Mutating an antibody Fv against a DUF1059 domain-containing protein

The target is a DUF1059 domain-containing protein, or possibly one domain of it. The antibody meets it on a helical surface where methionines and aromatic side chains lie among charged and polar ones.

Target sequence: MKTMTCKQLGGTCDTEFHATSIEEMAELSKKHAMEMIKNGDEPHTKAMREMQELMHFPEGMNAWYENKRKTFDRLPHAEFK

Starting Fv: VH: QVQLVQSGAEVKKPGSSVKVSCRASGGTFSLYVYSWVRQAPGQGLEWMGGIVPVFGTAHYAQKFQGRVTITADASTSTAYMELSSLRSEDTAVYYCARREPFFPLSIRSDSDSSEYWGQGTLVTVSS VL: AIRMTQSPSSVSASVGDRVTITCRASQSIIFFLAWYQQKPGKAPKLLIYSASRLESGVPSRFSGSGSGTDFTLTISSLQPEDFATYYCQQLSPIVWTFGPGTKVDIK

Backbone model:
Amino acid sequence: MKTMTCKQLGGTCDTEFHATSIEEMAELSKKHAMEMIKNGDEPHTKAMREMQELMHFPEGMNAWYENKRKTFDRLPHAEFK
Amino acid sequence: QVQLVQSGAEVKKPGSSVKVSCRASGGTFSLYVYSWVRQAPGQGLEWMGGIVPVFGTAHYAQKFQGRVTITADASTSTAYMELSSLRSEDTAVYYCARREPFFPLSIRSDSDSSEYWGQGTLVTVSS
Amino acid sequence: AIRMTQSPSSVSASVGDRVTITCRASQSIIFFLAWYQQKPGKAPKLLIYSASRLESGVPSRFSGSGSGTDFTLTISSLQPEDFATYYCQQLSPIVWTFGPGTKVDIK
């Protein structure tokens, strides 16, 4: 079980996500970001817009993916959960 | 249930413009990607462009840059595609489609990640 | 802009046959690829996303595989309702690049 924050996944807050895979971590982060944007949170809207522009081309998507995978792989395992 | 309803078929002369609408029901209109895809008779699918209404910016396929304008009106939950300087080669069925913004590693959920397509709008360009 | 190609352009097969369709991207898209089915007069229907994940309600005879530049859609036992054209598509936040399509006809 590893822990990442919203900020570490490209967001703007300290909300923590706990997951055993980067795919699960990304899903938790997506759900959080979508809810914040739905509720009109301007910082998350801006962060998501900027992330979308970075991922406009395959190179940007690939770079984002590799960065987050490396970050996840370096994290220590938390006991239980 | 999400539904995308497009405006009706149109017959246009060369050199004119067409504006196709796509009204969304269900869900939060502004959060999703609305894409326009066309298909000429007997041909493949061709992406024209798309918009995420909450971000306010549209992106266009290079082929259509300068001739297509894609907009969204959140007050009516409607996306629009306008194609100008029409030619006979623009005769096609024009589809709108809605998808959740793509997150590269995310697993789609059953309820919120479904993709939806409109019924299509035939635009015929003839003299 | 990325280019997508598909092979074959068409295939004739019998009910019960295994059908394999390939898609190639001009540069790596890791696993960010979708497969669509389209029947005449209908909008495309999403079958598979992220190269191998089945969309809800899609029969298990459909499967996807591959990563990087080379991807495969497989129909393990072709059914009469599987007559259609199949398209691959690069998944990206906004840009939707489709392959040229593969038409599947019953012999």
């Amino acid at each position: 079980m590893k822990t990442m924050t919203c900020k570490q996944l490209g967001g703007t807050c300290d909300t923590e996500f706990h997951a055993t895979s980067i795919e699960e971590m990304a899903e938790l982060s997506k759900k959080h970001a979508m809810e914040m944007i739905k509720n009109g949170d301007e910082p998350h809207t801006k962060a998501m817009r900027e992330m979308q522009e970075l991922m406009h081309f395959p190179e940007g998507m690939n770079a984002w993916y590799e960065n987050k995978r490396k970050t996840f792989d370096r994290l220590p395992h938390a006991e239980f959960k | 249930q999400v539904q995308l309803v497009q405006s009706g078929a149109e017959v246009k002369k060369p050199g004119s413009s067409v504006k196709v609408s796509c009204r969304a029901s269900g869900g939060t209109f502004s959060l999703y990607v609305y894409s326009w895809v066309r298909q000429a008779p007997g041909q493949g699918l061709e992406w024209m462009g798309g918009i995420v209404p909450v971000f306010g910016t549209a992106h266009y396929a290079q082929k259509f840059q300068g001739r297509v304008t894609i907009t969204a009106d959140a007050s009516t939950s409607t996306a629009y595609m306008e194609l100008s300087s029409l030619r006979s080669e623009d005769t096609a069925v024009y589809y709108c489609a809605r998808r959740e913004p793509f997150f590269p590693l995310s697993i789609r959920s059953d309820s919120d990640s479904s993709e939806y397509w409109g019924q299509g709008t035939l635009v015929t360009v003839s003299s | 802009a990325i280019r997508m190609t598909q092979s074959p352009s068409s295939v004739s097969a019998s009910v019960g046959d295994r059908v394999t369709i390939t898609c190639r991207a001009s540069q790596s898209i890791i696993f960010f690829l979708a497969w669509y089915q389209q029947k005449p007069g209908k909008a495309p229907k999403l079958l598979i996303y992220s190269a191998s994940r089945l969309e809800s309600g899609v029969p298990s005879r459909f499967s996807g595989s591959g990563s990087g530049t080379d991807f495969t859609l497989t129909i393990s036992s072709l059914q009469p309702e599987d007559f259609a054209t199949y398209y691959c598509q690069q998944l990206s936040p906004i840009v939707w690049t489709f392959g040229p399509g593969t038409k599947v006809d019953i012999k």

Numbering is sequential along each chain, with no antibody scheme applied. Binder residues are marked heavy or light, and all others belong to the target. Every structure and binding outcome here comes from computation, not experiment.

At the start, heavy CDR-H3 reaches target residues including K30, M34, W64 and Y65, while heavy F55 lies against T45, M48, R49 and Q52. The light chain covers H56, P58, M61, N62 and Y65. Each trial mutates the incumbent, the best design so far, and is compared with it.

Assuming the binder acquires heavy L105Y/light F32W in trial 1, the complex is predicted to be about as stable as before. Heavy L105, in CDR-H3, rests against target I22, W64 and Y65. Tyrosine keeps these, reaches A26 and K68, and hydrogen bonds to the backbone of W64 and Y65. In CDR-L1, light W32 meets M61 and Y65 just as phenylalanine does. Larger rings seem to fit, but the added contacts bring no net gain.

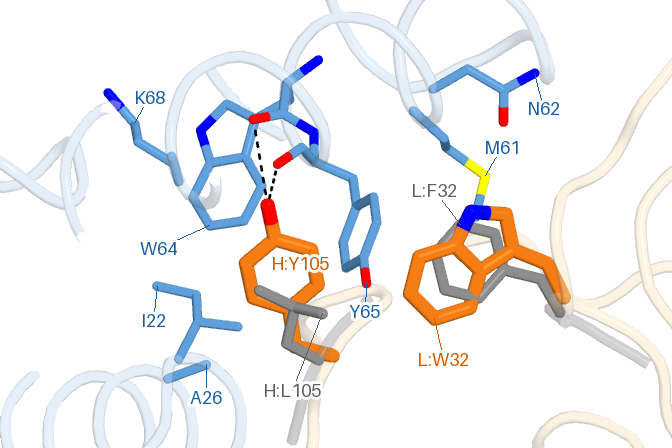
Heavy L105Y/light F32W near target M61, W64, Y65 and K68, with old side chains gray, new ones orange and target residues blue. Throughout, dashed lines are the polar contacts of just the one model drawn; some don't hold up in repeat predictions, and the text doesn't count them.

The predicted bottom line on trial 2, heavy L105F/light S28N, is essentially unchanged binding. Heavy F105 touches the same target residues as the tyrosine, without its hydrogen bonds. Light N28 keeps the CDR-L1 bond to target N62, which uses the binder's backbone and so need not depend on the side chain. Heavy S106 loses its hydrogen bond to K30.

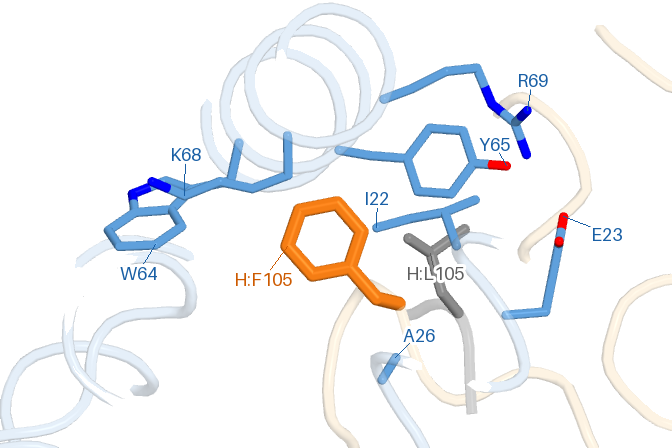
Heavy L105F beside target I22, A26, W64, Y65 and K68.

If heavy V52T is engineered into the binder, as in trial 3, the target is expected to find it a tighter partner. This CDR-H2 valine makes no lasting contact, whereas threonine, similar in shape but bearing a hydroxyl, hydrogen bonds to target Q52. Heavy F102 also shifts from M61 to M48, M51 and Q52, while heavy E100 and F103 lose packing against K30. The gain plausibly reflects both the new bond and the ring's seat among methionines. This design becomes the incumbent.

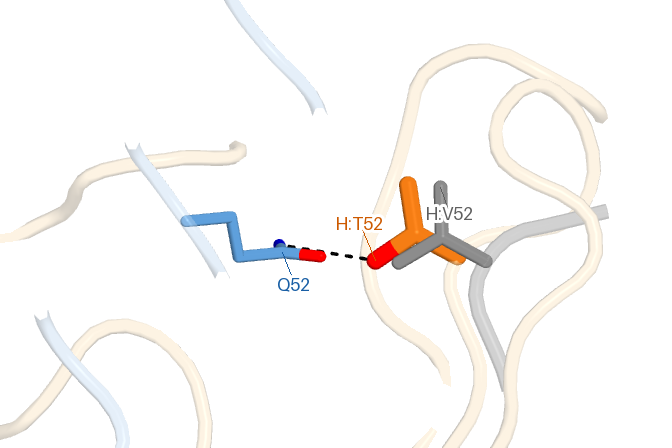
Heavy V52T next to target Q52.

Trial 4 assesses heavy V33S/light I29L, whose modelled binding is weaker than the incumbent's. Heavy V33, in CDR-H1, only grazes target Q52, and serine loses even that. Light I29, in CDR-L1, brushes P58 and N62, and leucine brushes just N62. More tellingly, heavy F102 leaves M51, Q52 and M55. These peripheral residues may support the loops, though neither mutation can be blamed individually.

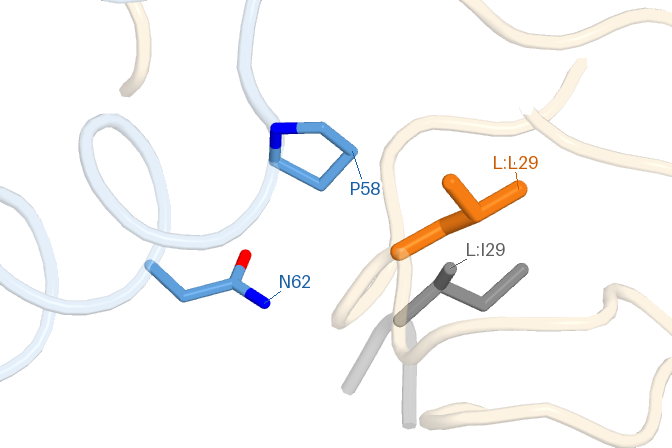
Light I29L near target P58 and N62.

Judged against the incumbent, heavy S109T in trial 5 confers no appreciable change in predicted binding. The CDR-H3 serine has no settled partner, while threonine lies against target E27 and hydrogen bonds to E27 and K31. Such bonds between polar groups may do little more than replace bonds to water.

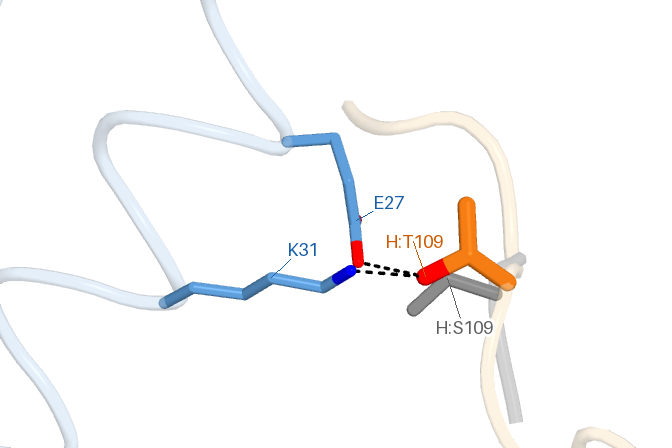
Heavy S109T beside target E27 and K31.

With heavy S109K in trial 6, the computed complex is again about as stable as the incumbent's. Lysine could in principle pair with target E27, but like serine it makes no persistent contact. This position appears tolerant of all the polar residues tried, and it stays serine.

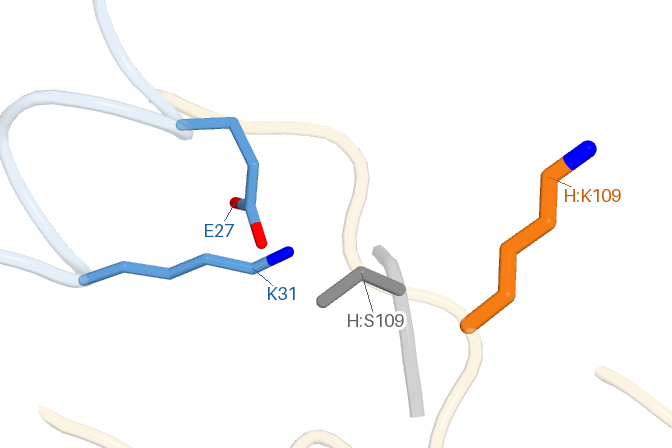
Heavy S109K with target E27 and K31.

For trial 7, light I94F, the bottom line is much poorer predicted binding. In the incumbent this CDR-L3 isoleucine sits against target Q52 and H56. Phenylalanine keeps both and adds E53, but the heavy chain gives ground. Heavy T52 loses its bond to Q52, heavy H59 leaves H56, and heavy F102 trades M48 for M61 and a backbone bond to Q52. The ring probably crowds a spot where the two chains converge.

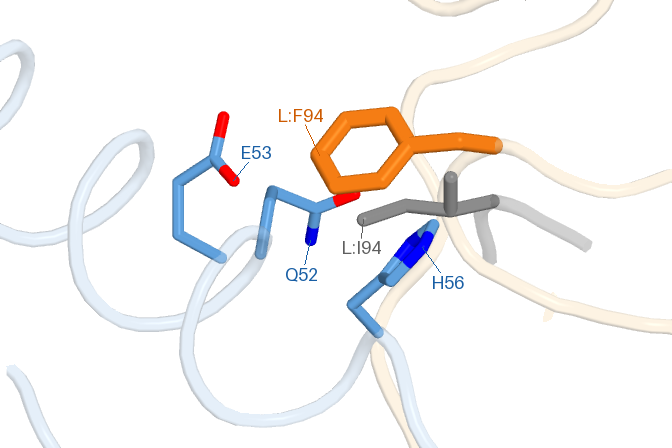
Light I94F against target Q52, E53 and H56.

Given heavy I107T/light F31Y in trial 8, the binder is expected to be a looser partner. Heavy I107, in CDR-H3, lies against target E23, and threonine gives that up, showing a backbone hydrogen bond to E27 instead. Light Y31, in CDR-L1, keeps the phenylalanine's contact with Y65. Heavy T52 again loses its Q52 bond, and heavy F102 leaves M48 and M51. Those losses may account for the decline, but which mutation causes them is unresolved.

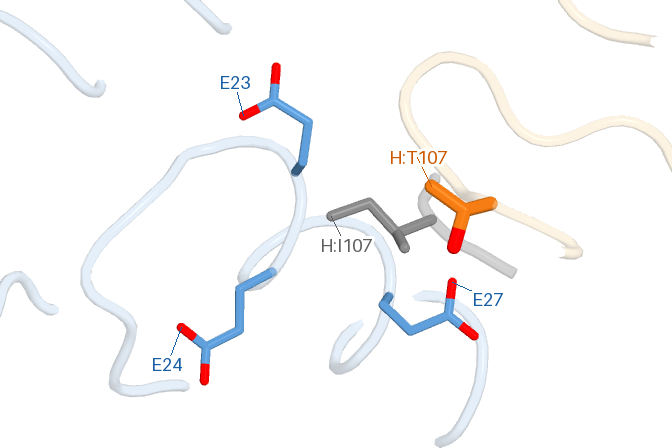
Heavy I107T near target E23, E24 and E27.

Trial 9 concerns heavy F102V, and its computed binding falls below the incumbent's. The CDR-H3 phenylalanine nestles among target M48, M51, Q52 and M55, and valine holds on to none of them. Heavy P104 picks up M51 but loses M61, and heavy L105 loses M55. Flexible methionine side chains mould well around an aromatic ring, and valine is apparently too short to stand in.

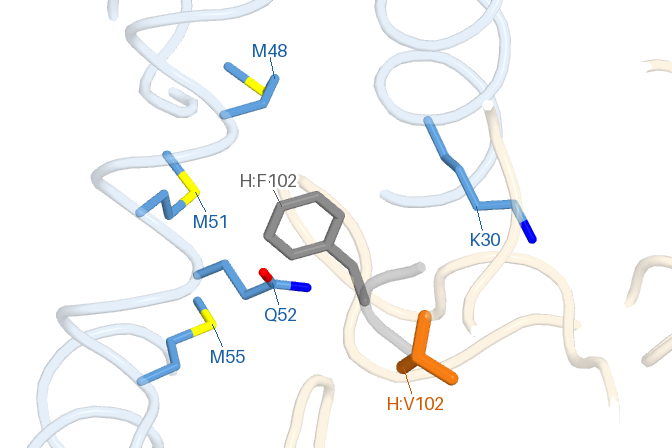
Heavy F102V amid target M48, M51, Q52 and M55.

Compared with the incumbent, heavy F55D in trial 10 diminishes predicted binding. The CDR-H2 ring spans target T45, M48, R49 and Q52, whereas aspartate keeps only R49, with which it forms a salt bridge. Heavy F102 also loses Q52 and M55. A charge pair, likely competing with water, seems a poor exchange for broad nonpolar cover.

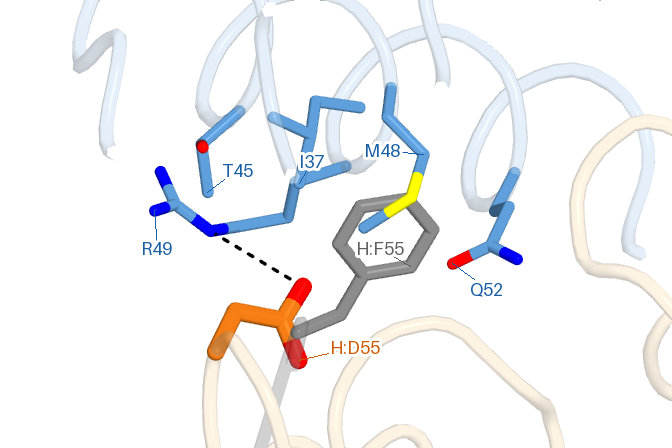
Heavy F55D near target T45, M48, R49 and Q52.

Assuming the binder takes on light I94W in trial 11, the complex is predicted to be less stable. Tryptophan retains the isoleucine's contacts with target Q52 and H56, adds E53 and hydrogen bonds to the Q52 backbone. Yet heavy T52 loses its Q52 bond, and heavy H59 loses both E53 and H56. Both aromatics tried here thus appear to displace useful neighbours. Size alone cannot explain it, since the larger tryptophan suffers less than phenylalanine, perhaps thanks to its hydrogen bond.

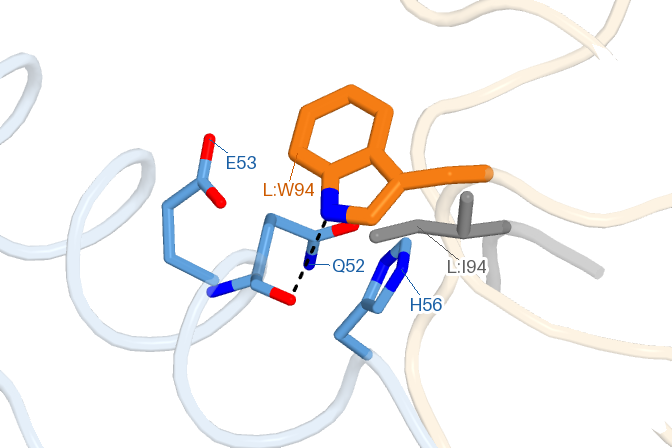
Light I94W against target Q52, E53 and H56.

The modelled verdict on trial 12, heavy D110W/light Q90L, is poorer binding. Heavy D110, in CDR-H3, just reaches target K31, and tryptophan removes the complementary charge without finding a partner. In CDR-L3, light Q90 skims P58, while leucine skims M61. Heavy F103 gains K30, M34 and M48 as heavy F102 loses M48, M51 and Q52. This rearrangement may be the cost, though it cannot be assigned to either mutation.

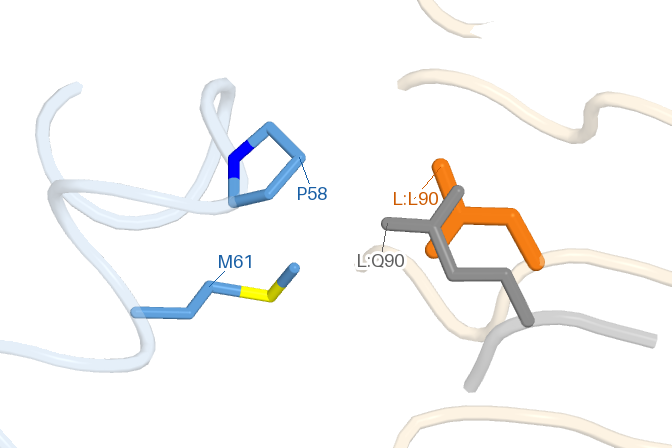
Light Q90L near target P58 and M61.

If heavy P104V/light V95I is introduced, as in trial 13, the target is expected to find a tighter partner. Heavy V104, in CDR-H3, keeps the proline's contact with target M61, and light I95, in CDR-L3, keeps the valine's with H56. The gains lie elsewhere, with heavy T57 meeting R49, heavy E100 meeting K30 and heavy L105 meeting A26. Removing proline may let the loop settle, or isoleucine may fill space better, but the trial cannot separate these ideas. Both mutations join heavy V52T in the new incumbent.

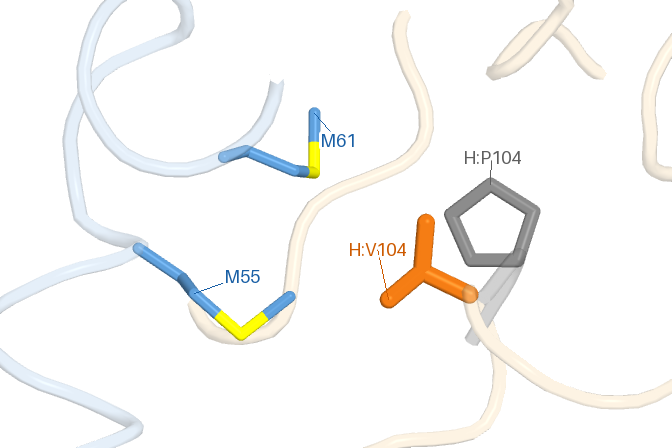
Heavy P104V near target M55 and M61.

Trial 14 examines light F32Y, whose predicted binding is far weaker than this incumbent's. Phenylalanine touches target M61 and Y65, and tyrosine retains only M61. Further off, heavy E100 loses packing with K30, and heavy I107 loses E24 and its backbone bond to E27. Tryptophan is tolerated here in trial 1, albeit in a different background, so the likely problem is a poorly accommodated hydroxyl more than bulk.

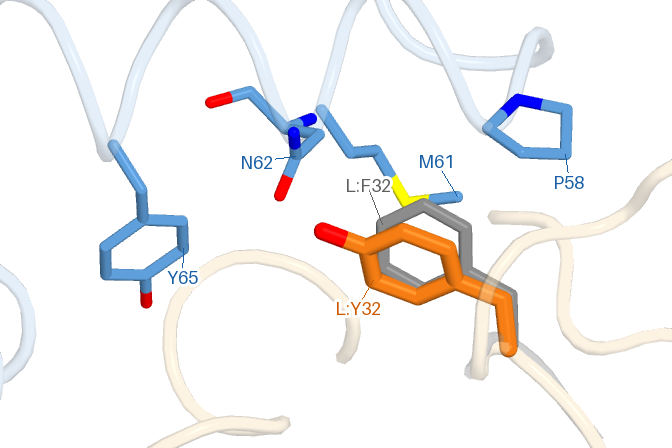
Light F32Y near target M61 and Y65, with the old binder laid onto the new pose.

Set against the incumbent, light Q27N/light L91R in trial 15 reduces computed binding. Light Q27, in CDR-L1, grazes target P58 and E59, and the shorter asparagine reaches neither. In CDR-L3, light R91 only brushes M61, as leucine does. Heavy S106 gains a hydrogen bond to E27, but heavy I107 loses its hold there and heavy E100 loses packing with K30. The new charge might disturb CDR-H3, although the mutated residues' own contacts explain little.

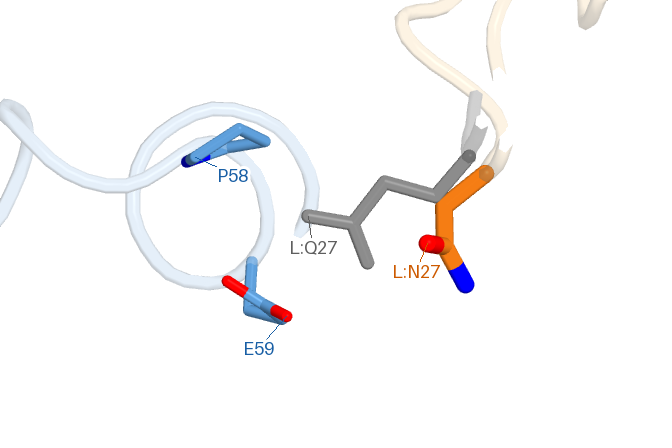
Light Q27N near target P58 and E59.

The best design overall comes from trial 13. It carries heavy V52T/heavy P104V/light V95I, is predicted to bind far better than the starting Fv, and has a confidently modelled interface.

Final Fv: VH: QVQLVQSGAEVKKPGSSVKVSCRASGGTFSLYVYSWVRQAPGQGLEWMGGITPVFGTAHYAQKFQGRVTITADASTSTAYMELSSLRSEDTAVYYCARREPFFVLSIRSDSDSSEYWGQGTLVTVSS VL: AIRMTQSPSSVSASVGDRVTITCRASQSIIFFLAWYQQKPGKAPKLLIYSASRLESGVPSRFSGSGSGTDFTLTISSLQPEDFATYYCQQLSPIIWTFGPGTKVDIK

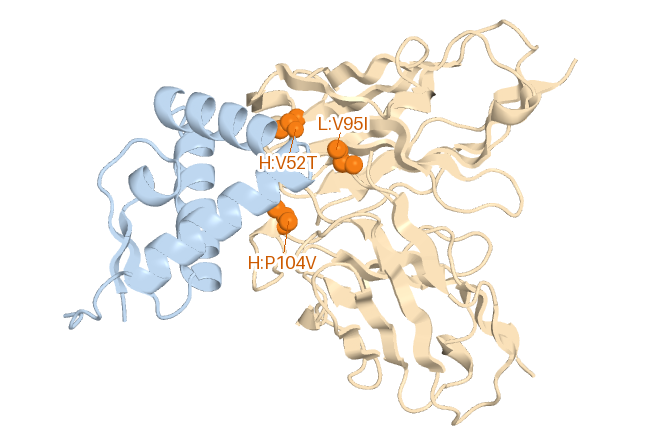
The whole final complex, with the target pale blue, the binder pale orange and side chains that differ from the start as orange spheres.

The predictions favor an interface built around target M48, M51, Q52 and M55, with phenylalanines at heavy 55 and 102 for broad cover and a small hydrogen-bonding threonine at heavy 52 facing Q52. Near target H56 they favor branched aliphatic residues, with isoleucine at light 94 and 95, the latter supported only together with valine at heavy 104. Target M61 and Y65 suit phenylalanine at light 32. Along target E27, K30 and K31, the best model has salt bridges from heavy R108, E100 and D110 respectively, with heavy I107 packed alongside.

The predictions disfavor aromatics at light 94, tyrosine at light 32, and trading the rings at heavy 55 or 102 for short side chains. Extra contacts at heavy 105 and 109 bring no evident benefit. Above all, they favor mutations that leave heavy F102 among the methionines and preserve the bonds to target Q52 and E27, since a contact gained locally often comes with losses in another loop.